User: What is the target?

Reply: It is bS6, a protein of the small ribosomal subunit, from Methylibium petroleiphilum. Its site spans a strand surface, neighboring loops and a helical stretch.

User: The binder is a nanobody, and both chains are numbered sequentially, without antibody numbering.

Target: MRHYEIVLLIHPDQSEQVPAMLERYKGLVTAAGGKVHRVEDWGRRQLAYLINKLAKAHYLCLNIECSKETLLELETGFKFNDAVLRHLTVVKSKAETAPSIMMKAVEREESRKAPQPQEAAA

Starting binder: QVQLQESGGGLVQAGGSLRLSCAASGGFSASDVFGWFRQAPGKEREFVAASNWLFGRTYYADSVRGRFTISRDNAKNTVYLEMNSLKPEDTAVYYCAAADPLSEPPRGVDDYDFWGQGTQVTVSS

The two are predicted to dock like this:
């Protein structure tokens, strides 16, 4: 069992399928005796440059603990799913459980939908 | 809480080399942008280098291009700055900084959300 971080870039028109995709990926990991340590949905974001002529992607970040065999099964699924534009996998030395920098930015954006008295005074 | 801790600074003679390390903890993604800045006495903090692994990009200030190399060990959440051919004008406090992975090359101080406390580099003539 090793720790992995996987960043998924999902076609922006497939955002409504993300919950089902996440449940399937998490189920694959847990059914094989692995663990899901952190799941972050970063939402649809502007790309720094185009991927397949798209200017946006739906970003997901998974931190999992699984066997190499389970990882290969996941990655095979990513490669054959047209909704997955790109995936990036990194071996980690430890489980990541605390919110990432990106997730903190997402949470800040969600809180800006409500009035913010300190910032509104400016 | 994201925390950044620099190490590896010190005194070195001109022409020498140093390797700075930045250990990152508390909620990093391997995709996060890491940068190095420096501040000499009496000057503003200036950009040195940055790495955006998600898009495979590295950035350098013109004053250090060809002499400094940024690299990272994503398994250990550690970022490095290898400094070669050091000059007295490289003397400064060096800071590690972090930003979200979607930041387009953040060369400005205001582009970074998290900062280390700094490590002193002194290059004697």
């Amino acid at each position: 069992m090793r720790h992995y971080e996987i960043v998924l870039l999902i076609h922006p028109d497939q955002s409504e399928q993300v919950p089902a995709m996440l449940e399937r990926y998490k189920g694959l990991v847990t059914a094989a005796g692995g663990k899901v340590h952190r799941v972050e949905d970063w939402g649809r974001r502007q790309l720094a440059y185009l991927i397949n002529k798209l200017a946006k992607a739906h970003y997901l970040c998974l931190n999992i603990e699984c066997s190499k065999e389970t990882l290969l099964e996941l990655e095979t699924g990513f490669k054959f799913n047209d909704a997955v534009l790109r995936h990036l996998t990194v071996v980690k030395s430890k489980a990541e459980t605390a919110p990432s920098i990106m997730m903190k930015a997402v949470e800040r954006e969600e809180s800006r939908k409500a009035p913010q008295p300190q910032e509104a005074a400016a | 809480q994201v925390q950044l801790q620099e190490s590896g600074g010190g005194l070195v003679q001109a022409g020498g080399s140093l390797r700075l390390s930045c250990a990152a903890s508390g909620g990093f993604s391997a995709s996060d942008v890491f940068g190095w800045f420096r501040q000499a006495p009496g000057k503003e903090r200036e950009f040195v280098a940055a790495s955006n692994w998600l898009f495979g990009r590295t950035y350098y200030a013109d004053s250090v291009r060809g002499r400094f190399t940024i690299s990272r060990d994503n398994a250990k959440n550690t970022v490095y700055l290898e400094m070669n051919s050091l000059k007295p004008e490289d003397t400064a406090v060096y800071y590690c900084a972090a930003a979200d992975p979607l930041s387009e090359p953040p060369r400005g101080v205001d582009d970074y959300d998290f900062w280390g406390q700094g490590t002193q580099v002194t290059v004697s003539s």

How should I read the results?

Reply: Every structure is modeled, so each effect on binding is a prediction, not a measurement. Each round alters the reference, the best binder so far, initially the starting one.

User: Binder Trp53 in CDR2 rests on target Leu88 and Val90, and binder Phe55 on target Leu47, Ala48 and Tyr49. Is predicted binding better after W53L/F55G?

Reply: No, it's worse. No reliable pose emerges. Removing two aromatic rings probably costs hydrophobic packing, but this round cannot separate them.

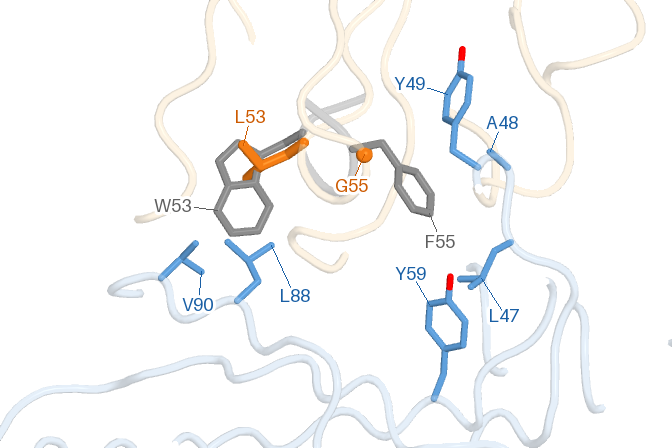
W53L/F55G near target Tyr49 and Leu88, with old side chains gray, new ones orange and target residues blue. Here and below, any dashes link polar atoms that lie close in one sampled model; some don't hold up in repeat predictions, and the text doesn't count them.

User: Binder Ser29 in CDR1 hydrogen-bonds to target Glu5 and touches target Trp42; binder Asp100 in CDR3 touches target Met102. Evaluate S29T/D100L: better, worse or equivalent?

Reply: A far better predicted binder, and the new reference. Thr29 keeps Trp42 without the hydrogen bond, while Leu100 meets target Ile101 and Met102. Leucine plausibly suits these greasy neighbors better than a charge, though the substitutions share the credit.

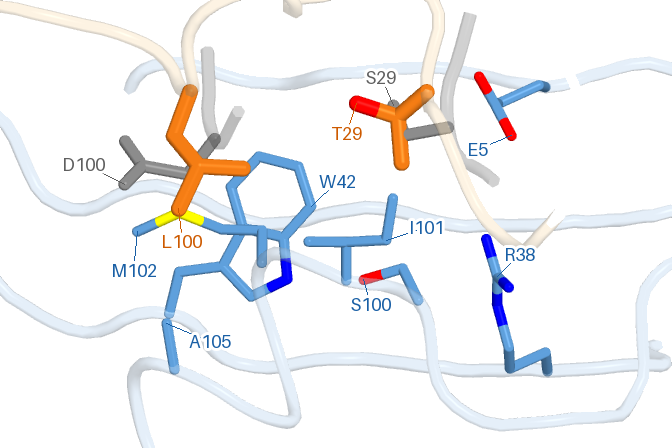
S29T/D100L with target Glu5, Trp42, Ile101 and Met102.

User: Binder Thr29 sits against target Trp42. Is T29L bad news for binding?

Reply: Yes, very bad news in the prediction. The binder finds no convincing placement, perhaps because leucine is too long for this spot.

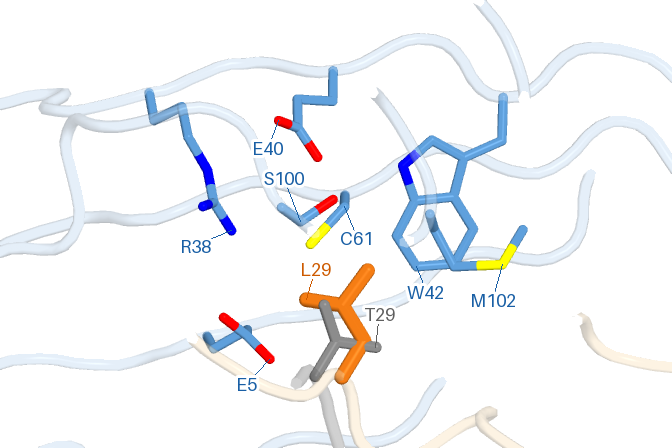
T29L beside target Glu5 and Trp42.

User: Binder Pro101 in CDR3 grazes target Trp42 and Met102. Does P101M improve on the reference?

Reply: No, predicted binding declines. Methionine packs against both, plus target Arg45 and Tyr59, but the binder's own Tyr59 loses its hydrogen bond to target Tyr49. Proline may help hold the loop's shape.

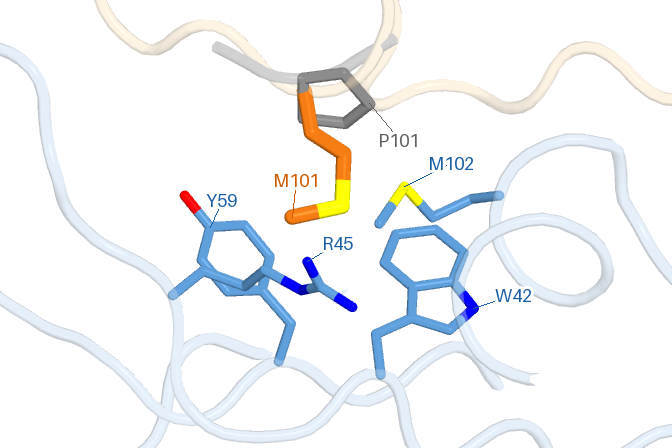
P101M among target Trp42, Arg45, Tyr59 and Met102.

User: Binder Ser31 in CDR1 contacts target Val7 and Trp42. Is binding better after S31A?

Reply: Better, yes, as modeled, so this becomes the reference. Alanine keeps both contacts, and binder Pro101 settles against target Met102. A methyl group likely suits this nonpolar patch better than a hydroxyl.

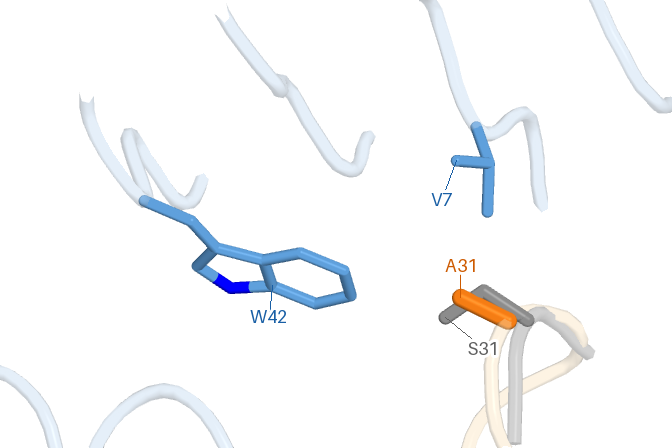
S31A with target Val7 and Trp42.

User: Binder Gly27 in CDR1 forms a backbone hydrogen bond with target Ile101, and binder Leu102 in CDR3 brushes target Ala48. How does G27R/L102V rate?

Reply: A much worse predicted binder. Arg27 keeps the bond and reaches target Ala98 and Ser100, while Val102 meets target Arg45 and Met102. Binder Ala75 loses its bond to target Ser93. Replacing glycine may strain CDR1, but either substitution could be responsible.

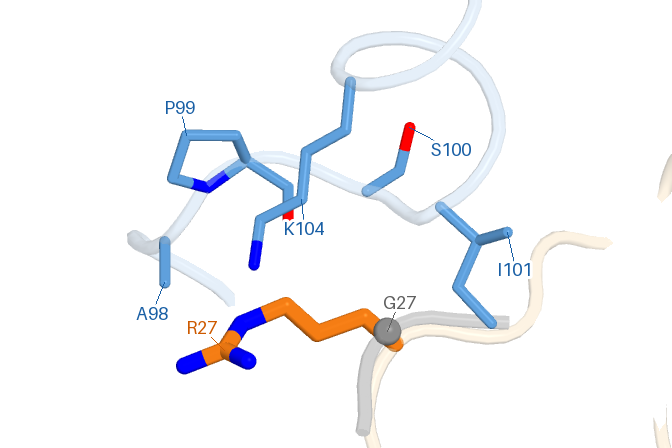
G27R near target Ala98, Ser100 and Ile101.

User: Would T29S, at the binder threonine touching target Trp42, be bad news?

Reply: Yes, predicted binding is worse. Serine still touches Trp42, so the contacts don't explain it. Threonine's extra methyl may fill a space that leucine overfills.

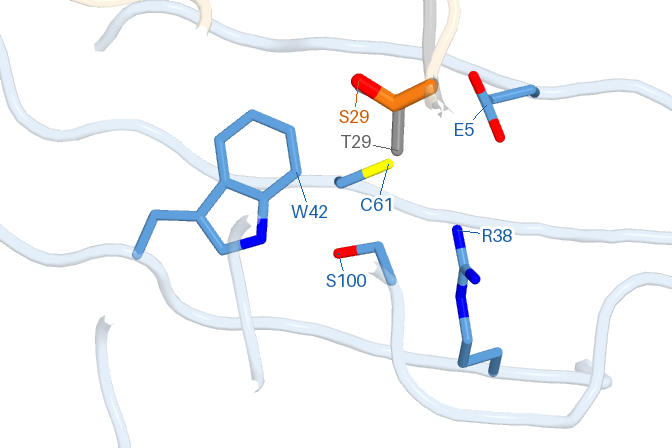
T29S next to target Glu5 and Trp42.

User: Binder Pro105 in CDR3 leans on target Tyr49. Is the P105H version an improvement?

Reply: No, predicted binding is on a par, and the reference stays. Histidine makes no lasting target contact, suggesting that this position contributes little.

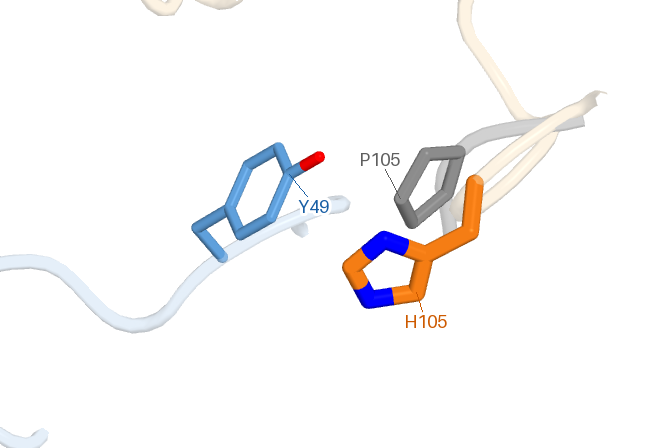
P105H near target Tyr49.

User: Binder Ala31 lies against target Val7 and Trp42. Is binding better after A31F?

Reply: No, it's predicted to be far worse. The ring touches target Glu5, Val7, Leu88 and Val90 but leaves Trp42, and binder Tyr59 loses its bond to target Tyr49. The bulk probably disturbs how the binder sits.

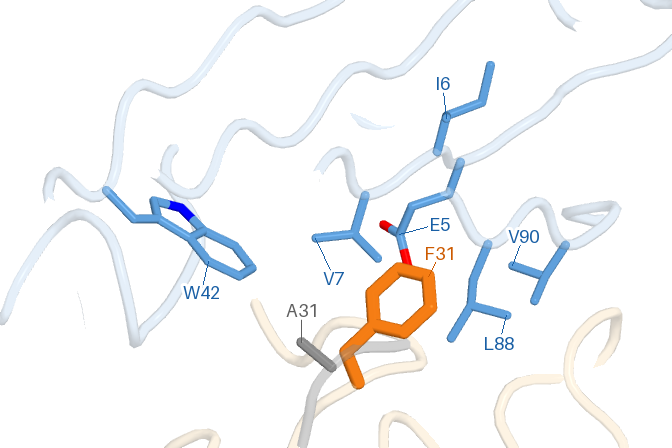
A31F among target Glu5, Val7, Trp42, Leu88 and Val90.

User: Evaluate A31Y/Y59R, replacing that same alanine and binder Tyr59 in CDR2, which hydrogen-bonds to target Tyr49.

Reply: A far worse predicted binder, with no dependable pose. Another ring at 31 fits the crowding explanation, though losing Tyr59 may also matter.

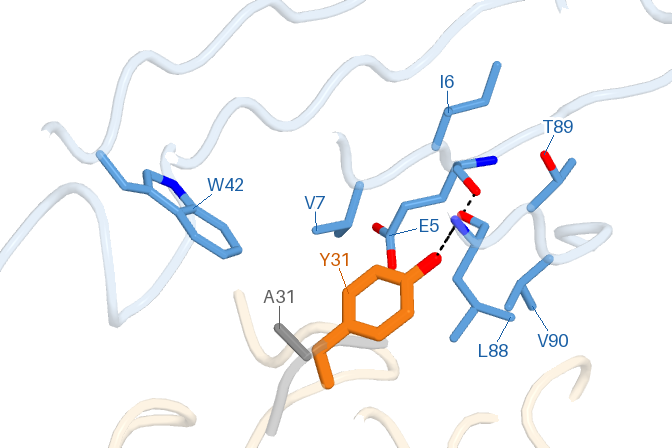
A31Y near target Val7, Trp42 and Val90.

User: Binder Thr29 touches target Trp42. Binder Leu54 in CDR2 contacts target Val7, Leu9 and Leu88, with a backbone hydrogen bond to target Arg86. Is T29L/L54M bad news?

Reply: Yes, the predicted loss is large, and the placement is uncertain. T29L did as much alone, so this says little about methionine at 54.

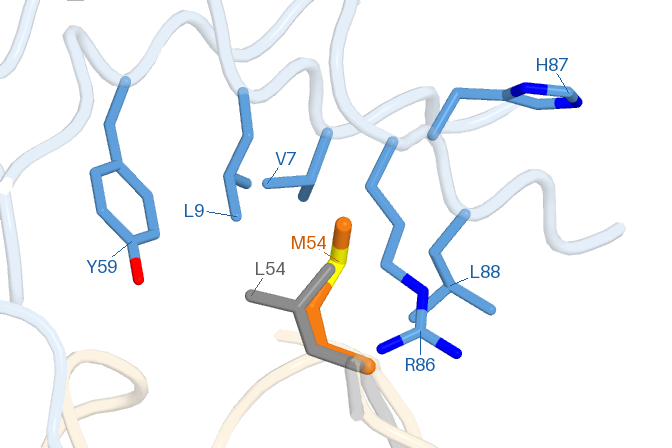
L54M near target Val7, Leu9, Arg86 and Leu88.

User: Binder Trp53 now only skims target Leu88. Does W53L improve on the reference?

Reply: Yes, predicted binding improves, making this the reference. Leu53 packs against Leu88, where a smaller aliphatic side chain seems to nestle more easily. That points to F55G as the first round's problem, although the surrounding sequence has since changed.

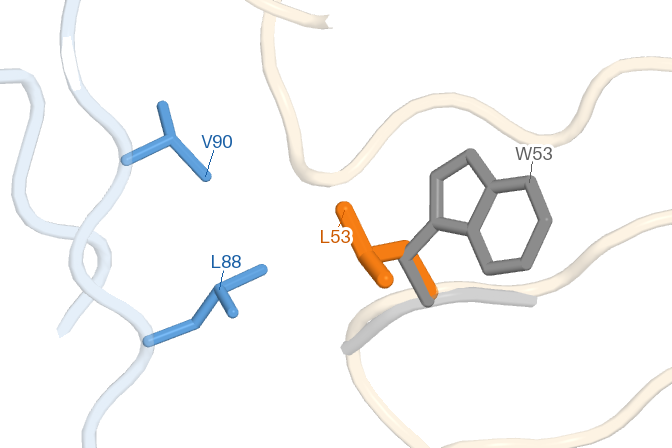
W53L beside target Leu88 and Val90.

User: Binder Leu54 rests on target Val7, Leu9, Tyr59 and Leu88, while binder Leu102 hardly reaches target Ala48. Is binding better after L54K/L102E?

Reply: No, it's far worse in the prediction, with no trustworthy pose. Burying lysine in that hydrophobic patch would be costly, though the glutamate may contribute.

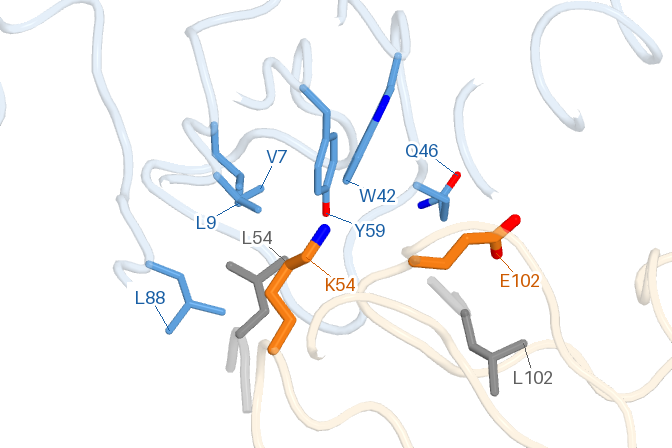
L54K/L102E with target Val7, Leu9, Gln46, Tyr59 and Leu88.

User: Evaluate L54W, at the leucine covering those same four target residues.

Reply: A much worse predicted binder. Tryptophan keeps target Val7, Leu9 and Leu88 but trades Tyr59 for Arg86. Binder Phe55 loses target Leu47, and binder Tyr59 its bond to target Tyr49. The large ring probably displaces CDR2.

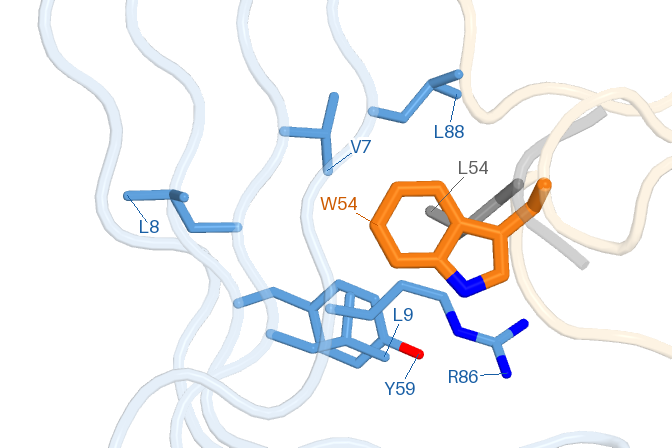
L54W among target Val7, Leu9, Tyr59, Arg86 and Leu88.

User: Binder Leu100 lies against target Ile101 and Met102. Is L100W bad news?

Reply: Yes, predicted binding drops. Tryptophan keeps Met102 and reaches target Trp42 and Tyr59, but gives up Ile101, and binder Pro101 loses target Met102. Leucine appears to match the helix surface better.

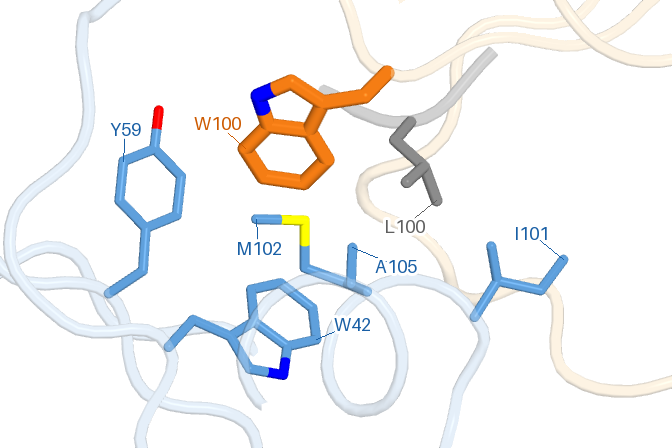
L100W with target Trp42, Tyr59, Ile101 and Met102.

User: Binder Leu53 contacts target Leu88, and binder Leu54 contacts target Val7, Leu9, Tyr59 and Leu88. Does L53V/L54D improve on the reference?

Reply: No, predicted binding declines sharply, and no clear pose forms. A carboxylate on the hydrophobic patch is the likelier cause, but valine's shorter reach isn't tested separately.

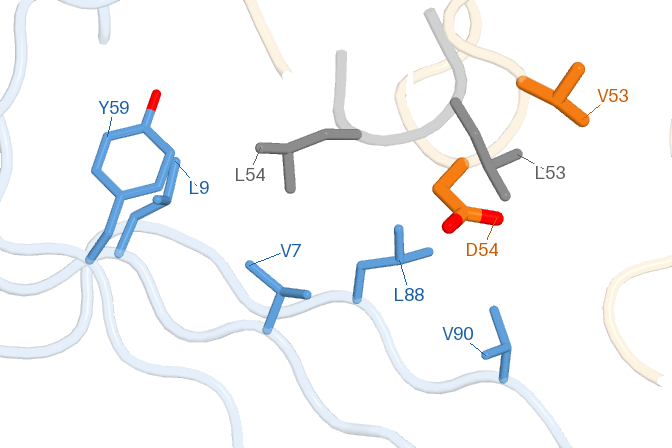
L53V/L54D overlaid on the reference pose, near target Val7, Leu9 and Leu88.

User: Binder Gly26 in CDR1 just brushes target Ile101, and binder Thr29 touches target Trp42. Is binding better after G26E/T29M?

Reply: No, it's predicted to be far worse. Glu26 forms a salt bridge with target Lys94, and Met29 touches target Glu5, Trp42 and Ser100. However, binder Ala31 loses Trp42, and binder Asn77 its bond to target Lys92. Another long side chain at 29 may crowd the loop, though the glutamate cannot be cleared.

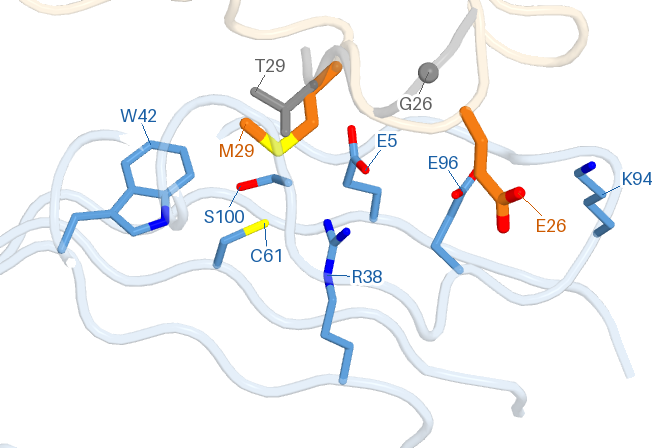
G26E/T29M with target Glu5, Trp42, Lys94 and Ser100.

User: Binder Gly27 bonds to the backbone of target Ile101, and binder Phe28 packs against that residue. How does G27S/F28R rate?

Reply: A far worse predicted binder, lacking a credible pose. Losing glycine's flexibility, swapping a ring for a charge, or both could unsettle CDR1.

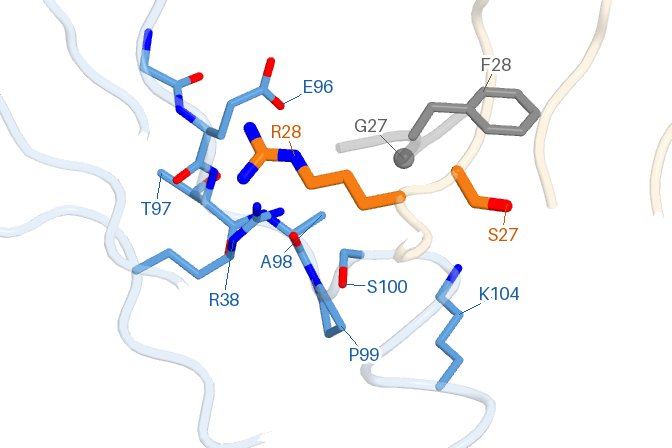
G27S/F28R overlaid on the reference pose, near target Pro99, Ser100 and Lys104.

User: Which design comes out best?

Reply: The one carrying S29T/S31A/W53L/D100L. It is predicted to bind far better than the start, with a confidently modeled interface.

Final binder: QVQLQESGGGLVQAGGSLRLSCAASGGFTAADVFGWFRQAPGKEREFVAASNLLFGRTYYADSVRGRFTISRDNAKNTVYLEMNSLKPEDTAVYYCAAALPLSEPPRGVDDYDFWGQGTQVTVSS

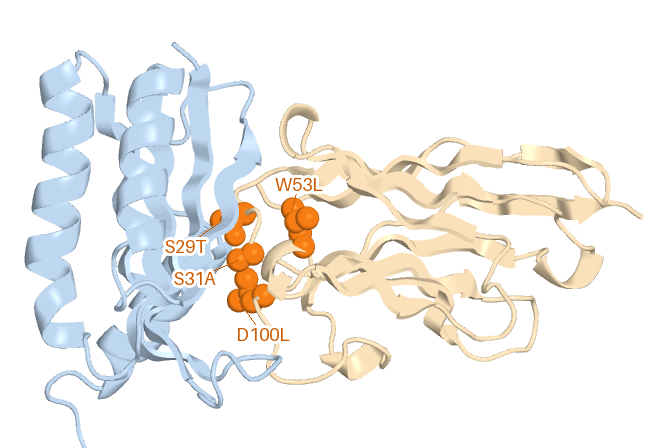
The final complex, with target pale blue, binder pale orange and changed side chains as orange spheres.

User: What does this target want from a binder?

Reply: The predictions favor closely fitting, largely nonpolar side chains. On the strands, they favor binder Thr29 against target Trp42, tiny Ala31 against target Val7 and Trp42, and leucines at binder 53 and 54 over the patch around target Leu88. At the helix, they favor binder Leu100 against target Ile101 and Met102, followed by proline at binder 101.

Binder Gly27 and Phe28 at target Ile101, and binder Phe55 and Tyr59 at target Tyr49, look worth keeping, though each was changed only in a pair. Binder position 105 appears more tolerant.

The predictions argue against long side chains at binder 29, large rings at 31, 53, 54 or 100, and probably charge at 54. Extra contacts alone are a poor guide, since they often come at the expense of existing ones.